# Side-chain swaps in a nanobody against a DUF4136 protein

How does a binder cover oily side chains without stranding the polar groups beside them? This site on a bacterial DUF4136 domain-containing protein poses that problem: its helices, strands and loop mix aromatic and aliphatic residues with glutamines and charges. The binder is a 124-residue nanobody.

Target sequence: MPPQFAVASYIHPITHQRSVTPHYRIALRLTFALFLGAGSATAQSTEDVRRLSGVTSIDVRVEANWDEAITMDVGGATADQFSQALRMTFEETISSAEIAPVFQPGARYTIACHVDTFYEPGQIIYSLRTQLEEDASDGAPVIHWIRSWVGSFSMQQMHVMFTLGQACAERFLGDWQSANSR

Starting nanobody: EVQLVESGGGLVQPGGSLRLSCAASGRISDFLWMGWYRQAPGKGRELVAGINGGGTIIGYADSVKGRFTISRDNAKNTLYLQMNSLRPEDTAVYYCAFLTLDFGDGYATATDYWGQGTLVTVSS

Predicted starting complex, target first:
């Protein structure tokens, strides 16, 4: 039986009544722009794909920052429900793939899916980042492979939030399979 | 260019059942999300039920849990909504919607496709 989660009823578009601070919005937009600026003018390098070769076991982690306007305006859905959907779709997409690394809690390598959201009148802007991390003895993980994207959707398209974990997983699996298929 | 056509709406008494169908002109396995929405007169459109592209995650609005079941048939490229124990407040135009995400260099683009809707009226 597939896992289930609550979905919010359709909510009226976010309006001028938001109380999100300008500095937070500016910082999120600048973060998106800087990420895309470094990679958006040229194709992302595929050189790090070879670092996925031989990675046969992984742990998983998801991290998300849901803009307050999303949780206030979506009705019955909460940040915890969105984070649960993110984790469930991420893990399920990896675990259901025929050619994938084995999920193992505590593995040396962790594949992480990060989602950040930012309200703008009439739409939500999000960043999606997936990366392979390796534990390091000095506490700061080593990043072997990373991909990121920026997207947007209207409040009438809130279902996009439920696809982001699958998207993280599919982008990782595509590159991992390329590096580990003979 | 994907077209979605809903069918199966109609007039039904409270407590009755209907099964809605959403036939797609393309392969539904190519979509990341497929869902049913409804819009009652004078109200906004609300998500009723959804299923992800892999079929592994299903979500329902609280108002329909236990009464409605979303399903799909990939061979027939059709999404279904089985609606049981119907109530007058379920009266609405029901729409299906499908979503793709296309990834370019540093940008993800969402495209959604909507049907024209099918009317469900629940009244004695």
């Amino acid at each position: 039986m597939p896992p289930q989660f609550a979905v919010a009823s359709y909510i009226h578009p976010i309006t001028h009544q938001r109380s999100v601070t300008p500095h937070y919005r500016i910082a999120l937009r600048l973060t998106f722009a800087l990420f895309l600026g470094a990679g958006s003018a040229t194709a992302q390098s595929t050189e790090d794909v070879r670092r996925l070769s031989g990675v046969t076991s992984i742990d998983v982690r998801v991290e998300a920052n849901w803009d307050e306007a999303i949780t206030m305006d979506v009705g019955g859905a909460t940040a915890d429900q969105f984070s649960q959907a993110l984790r469930m779709t991420f893990e399920e997409t990896i675990s259901s793939a025929e050619i994938a690394p084995v999920f193992q809690p505590g593995a040396r390598y962790t594949i992480a899916c990060h989602v950040d959201t930012f309200y703008e009148p009439g739409q939500i802007i999000y960043s999606l980042r997936t990366q392979l991390e390796e534990d390091a003895s000095d506490g700061a993980p080593v990043i072997h492979w990373i991909r990121s994207w920026v997207g947007s959707f209207s409040m009438q398209q809130m279902h996009v939030m439920f696809t982001l974990g699958q998207a993280c997983a599919e982008r990782f699996l595509g590159d991992w399979q390329s590096a580990n298929s003979r | 260019e994907v077209q979605l056509v809903e069918s199966g709406g109609g007039l039904v008494q409270p407590g009755g059942s209907l099964r809605l169908s959403c036939a797609a002109s393309g392969r539904i396995s190519d979509f990341l999300w497929m869902g049913w929405y409804r819009q009652a007169p004078g109200k906004g459109r609300e998500l009723v039920a959804g299923i992800n592209g892999g079929g592994t995650i299903i979500g329902y609005a609280d108002s329909v849990k236990g009464r409605f079941t979303i399903s799909r048939d990939n061979a027939k490229n059709t999404l279904y909504l089985q609606m049981n124990s119907l109530r007058p407040e379920d009266t609405a135009v029901y729409y299906c919607a499908f979503l793709t995400l296309d990834f370019g260099d540093g940008y993800a683009t969402a495209t959604d496709y909507w049907g024209q809707g099918t009317l469900v009226t629940v009244s004695s």

However plausible, every structure and binding effect here is predicted, not measured. Numbering runs sequentially along each chain rather than by an antibody scheme. Swaps are always in the binder, and each variant is built from and compared with the incumbent, the best design so far.

## F103Q

What happens when glutamine replaces phenylalanine in CDR3?

Result: The variant is far inferior by the score. F103 nestles among target L128, W149, A167 and R171, whereas the glutamine variant cannot be placed reliably. A polar amide probably suits this largely greasy pocket poorly.

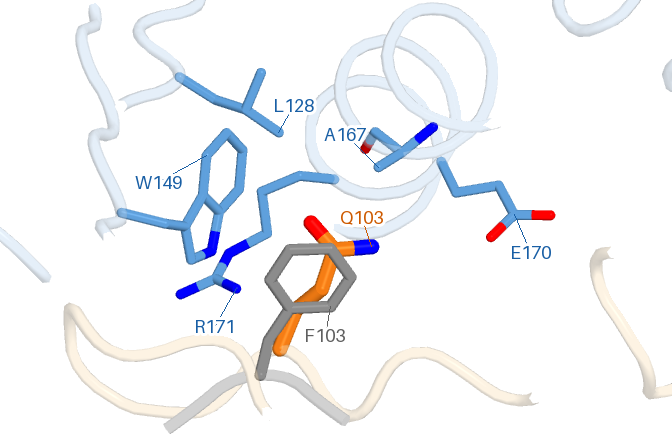
F103Q is shown by target L128, W149, A167 and R171, with the old side chain gray, the new orange and target residues blue. Throughout, dashed lines are the polar contacts of just the one model drawn; the text follows the consensus of the predictions, so the two can differ.

## D112E

What does lengthening this CDR3 acid do?

Result: The score is essentially unchanged, so the incumbent stays. Glutamate keeps the hydrogen bond to target Q157 but loses aspartate's snug fit against it. Either acid seems able to serve.

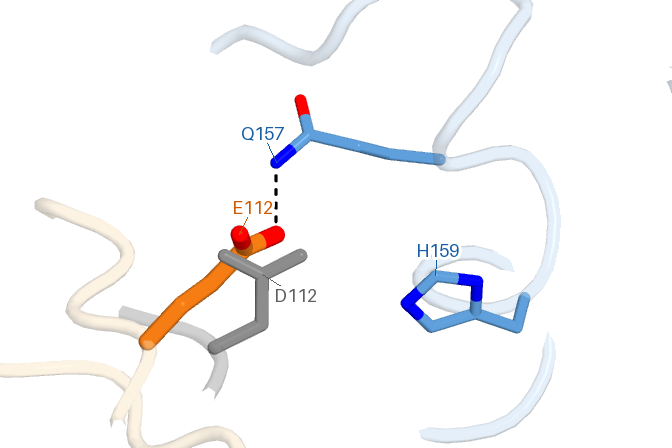
D112E appears beside target Q157 and H159.

## I58W + A108Y

How do new aromatics in CDR2 and CDR3 fare?

Result: The pair is inferior by the score. In a different pose, W58 meets target A85 and F162 instead of P2 and F5, while Y108 hydrogen-bonds to target Y126 and touches A167. Both positions lose their backbone hydrogen bonds, to target F5 and V150 respectively, which may outweigh the gains.

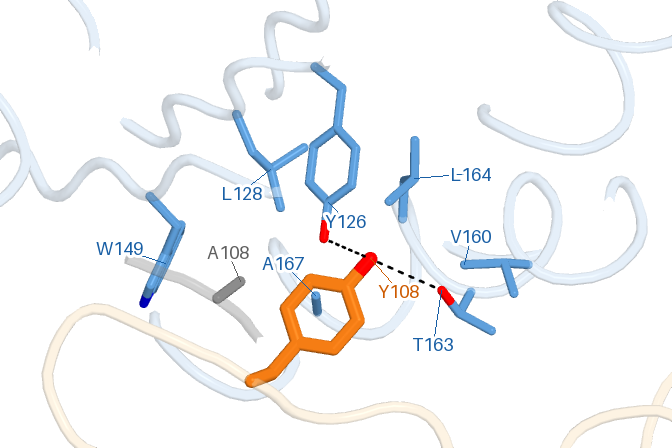
A108Y is drawn with target Y126, W149 and A167.

## D112N

What follows when this CDR3 acid becomes an amide?

Result: By the score, the variant is inferior. No dependable pose emerges, leaving the bond to target Q157 uncertain. Since glutamate is tolerated, the carboxylate, a stronger hydrogen-bond acceptor, may matter more than length.

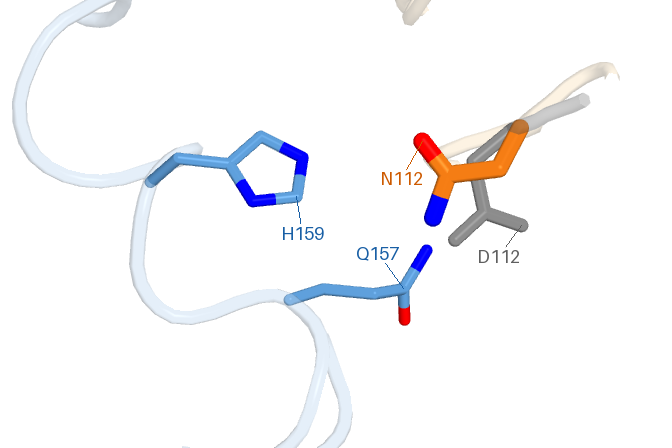
D112N is shown near target Q157 and H159.

## G59A

What does an added methyl do in CDR2?

Result: Variant and incumbent score about alike. Glycine grazes target F5 and V7; alanine, in a shifted pose, grazes V7 and F162. The position appears peripheral, and the swap is dropped.

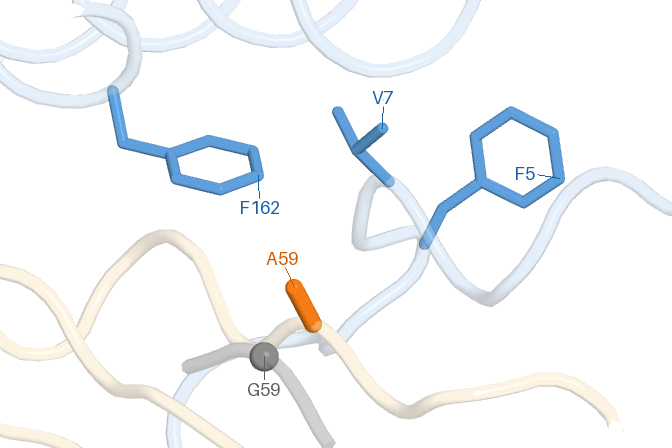
G59A appears with target F5, V7 and F162.

## F103V + Y107L

How does CDR3 respond to aliphatics replacing these aromatics?

Result: This variant is far inferior by the score, and its placement is uncertain. F103 fills a pocket while Y107 only brushes target W149 and V150, so valine is the likelier cause, though neither swap is isolated.

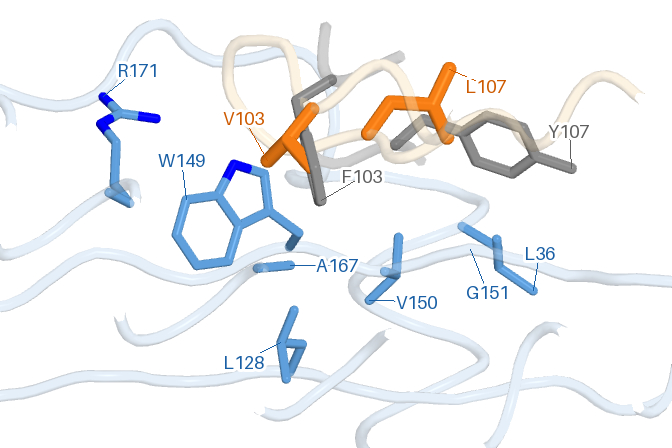
F103V + Y107L is drawn with target L128, W149 and V150.

## Y107D

What comes of making this CDR3 tyrosine an acid?

Result: The score marks it as inferior. Aspartate trades light contact with target W149 and V150 for salt bridges to R25 and R29, while binder T56 leaves target E92. Exposed salt bridges may barely repay the cost of shedding water.

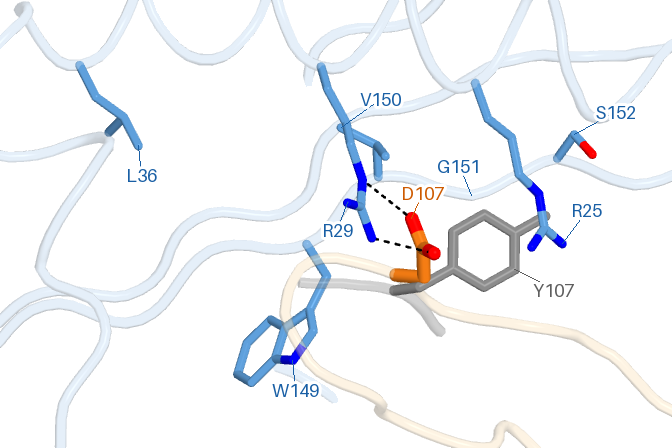
Y107D is shown with target R25, R29, W149 and V150.

## L99I + L101F

What happens when both CDR3 leucines change shape?

Result: The combination is far inferior by the score, with no trustworthy pose. In the incumbent, L99 rests against target H159 and V160, and L101 lies loosely by Y126, T163, L164 and A167. A ring might crowd that space, but the swaps' effects are entangled.

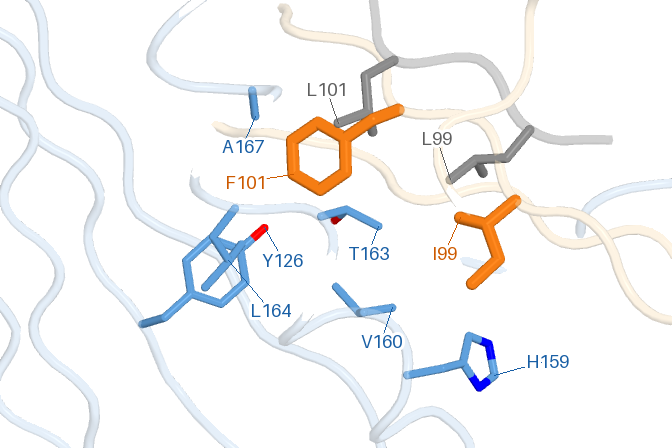
L99I + L101F appears among target Y126, H159, V160 and T163.

## F103W + D105T

How does CDR3 take a larger ring and a neutral neighbor?

Result: By the score, this is far inferior, and its pose is unresolved. Binder D105 has no lasting target contact to lose, so tryptophan may be overfilling the pocket by target L128 and W149. Threonine could also disturb the loop.

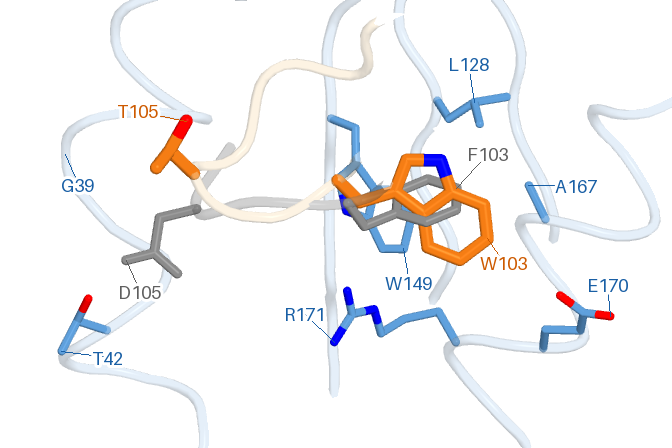
F103W + D105T is drawn with target L128, W149 and R171.

## W33F

What does a smaller aromatic do in CDR1?

Result: The score hardly moves, and W33 stays. Both rings lie against target H159 and T163, suggesting that tryptophan's extra bulk is dispensable.

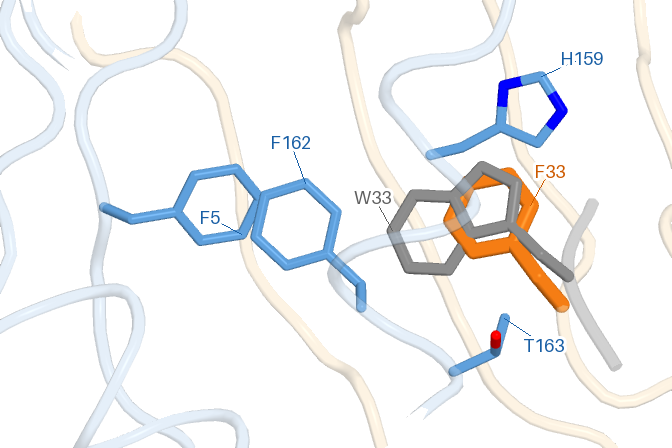
W33F is shown beside target H159 and T163.

## L32I

What follows from moving a branch in CDR1?

Result: The variant is superior by the score and becomes the incumbent. Isoleucine keeps leucine's contacts with target T163 and Q166 and adds A167. Branching nearer the backbone plausibly fits this helix face better.

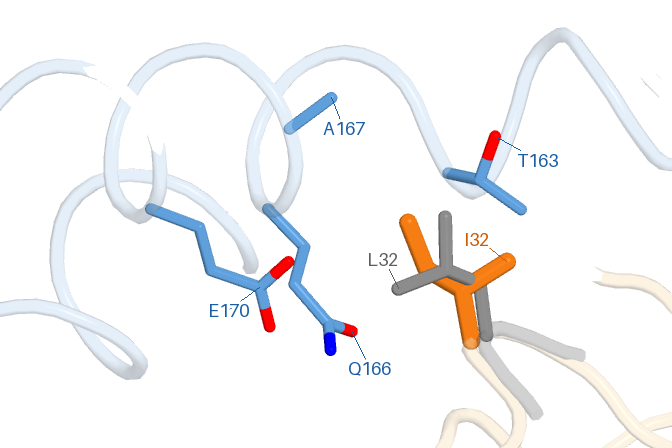
L32I appears with target T163, Q166 and A167.

## L99I + D105N

How does CDR3 handle a leucine isomer and an amide together?

Result: The score is roughly level, so neither is kept. The pose shifts: I99 holds target V160 but releases H159, which now hydrogen-bonds to binder W33, and binder I32 loses target Q166 and A167. Position 105 remains unengaged. Gains and losses seem to cancel.

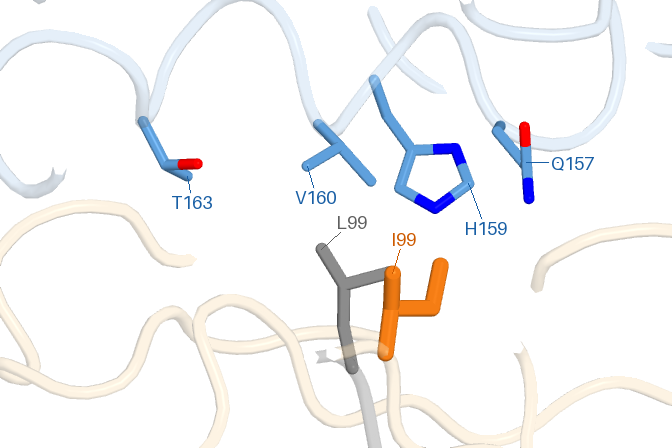
L99I is drawn beside target H159 and V160.

## F103Y + D112L

What do an added hydroxyl and an acid turned aliphatic do in CDR3?

Result: Together they are far inferior by the score, yielding no reliable pose. Tyrosine could push a polar group into the pocket by target L128, and leucine's side chain cannot hydrogen-bond to target Q157. Either might be responsible.

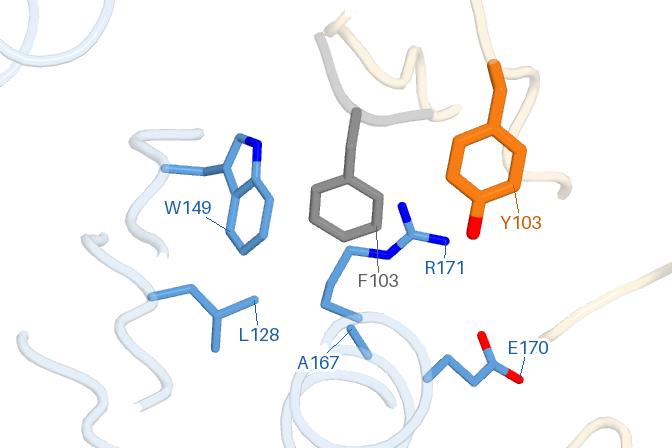
F103Y, laid onto the incumbent's pose, is shown with target L128, W149 and R171.

## I58L

What follows from moving a branch in CDR2?

Result: By the score, leucine is superior, and it joins I32 in the incumbent. Its contact moves from target P2, near the chain's start, to F162. That helical aromatic may be a steadier hydrophobic partner, although the earlier W58 variant shows that reaching it guarantees nothing.

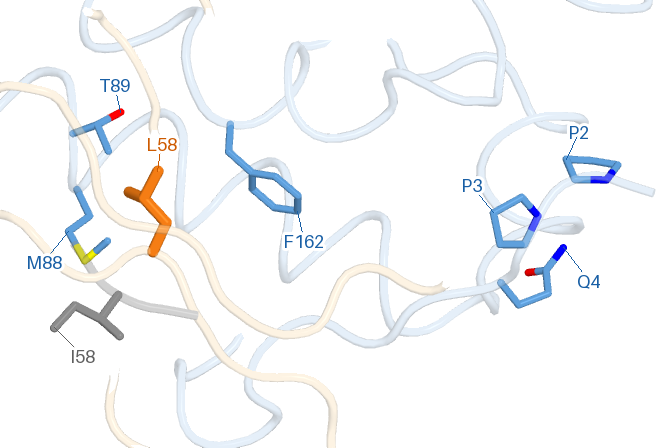
I58L appears with target P2 and F162.

## L99I + F103V

How does CDR3 fare with beta-branched residues at both positions?

Result: The variant is far inferior by the score. In a shifted pose, I99 keeps target H159 and V160 and adds Q157, but V103 retains only W149, losing L128, A167 and R171. As L99I was tolerated alongside D105N, an underfilled pocket is the likely cause.

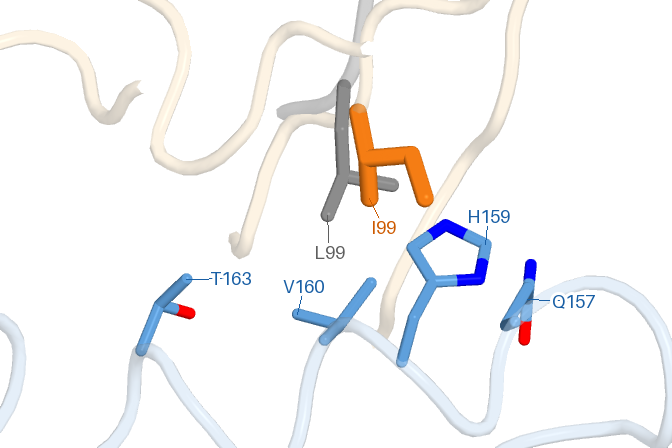
L99I is shown with target Q157, H159 and V160.

## G53S + G54L

What happens when adjacent CDR2 glycines acquire side chains?

Result: The pair is superior by the score, and both enter the incumbent. The glycines only skim target Q166. With the pose shifted, S53 hydrogen-bonds to Q166 and L54 leans on target T93. Polar and nonpolar contacts may both help, but the credit cannot be divided.

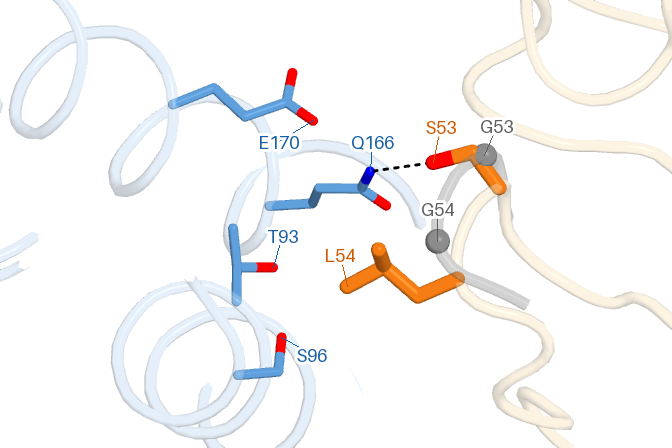
G53S + G54L is drawn with target T93 and Q166.

## L101V

What does shortening this CDR3 leucine do?

Result: Valine is inferior by the score. Of leucine's light contacts with target Y126, T163, L164 and A167, only T163 survives. The pose shifts and binder F103 loses target R171, suggesting that leucine helps seat the nearby ring.

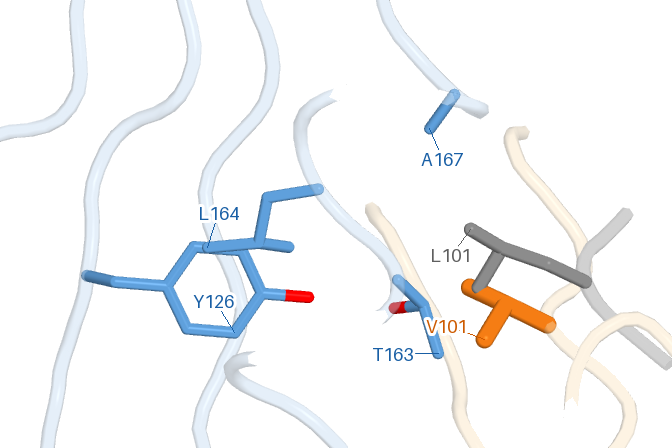
L101V appears among target Y126, T163, L164 and A167.

## L58V + G106H

How do a shorter CDR2 residue and a CDR3 histidine combine?

Result: The score shows no real difference, and the incumbent stands. V58 still touches target F162. H106 preserves the backbone pairing with target V150, adds a hydrogen bond to T42's backbone and meets Q44. The contacts do not explain why nothing is gained.

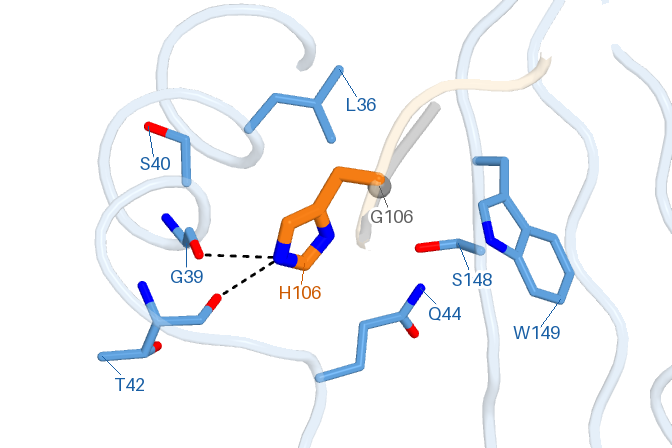
G106H is shown with target T42, Q44 and W149.

## The resulting design

The best design carries L32I + G53S + G54L + I58L. It is far superior to the start by the score, and its interface is predicted with confidence.

Final nanobody: EVQLVESGGGLVQPGGSLRLSCAASGRISDFIWMGWYRQAPGKGRELVAGINSLGTILGYADSVKGRFTISRDNAKNTLYLQMNSLRPEDTAVYYCAFLTLDFGDGYATATDYWGQGTLVTVSS

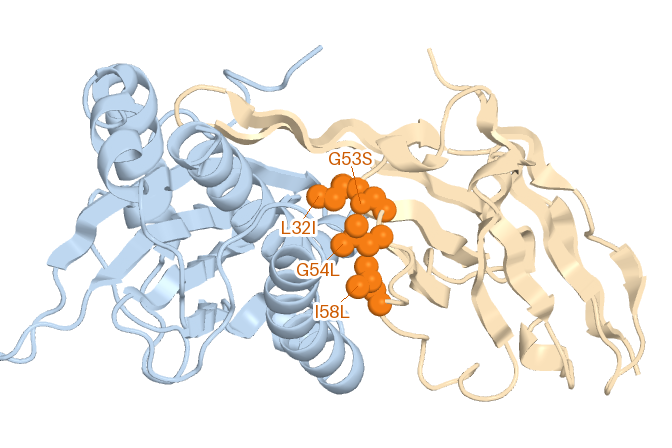
The whole complex shows the target in pale blue, the binder in pale orange and the changed side chains as orange spheres.

## What this target wants

The predictions favor a CDR3 anchored by phenylalanine at binder 103, among target L128, W149, A167 and R171, with leucine at 101 alongside. Binder G106 and A108 pair their backbones with target V150. An acid at binder 112 suits target Q157, and an aliphatic at 99 covers V160.

Along the neighboring target helix, the models favor binder I32 against T163 and Q166, an aromatic at 33 by H159, and L58 against F162. Framework Y37 hydrogen-bonds to target H159. Binder S53 and L54 are favored together, bonding to target Q166 and covering T93.

The predictions argue against replacing binder F103, since every variant doing so falls sharply, though only glutamine is tested alone. They also discourage shortening L101, neutralizing D112, placing aspartate at 107, or adding bulky aromatics at 58 and 108 together. New contacts alone do not ensure better predicted binding.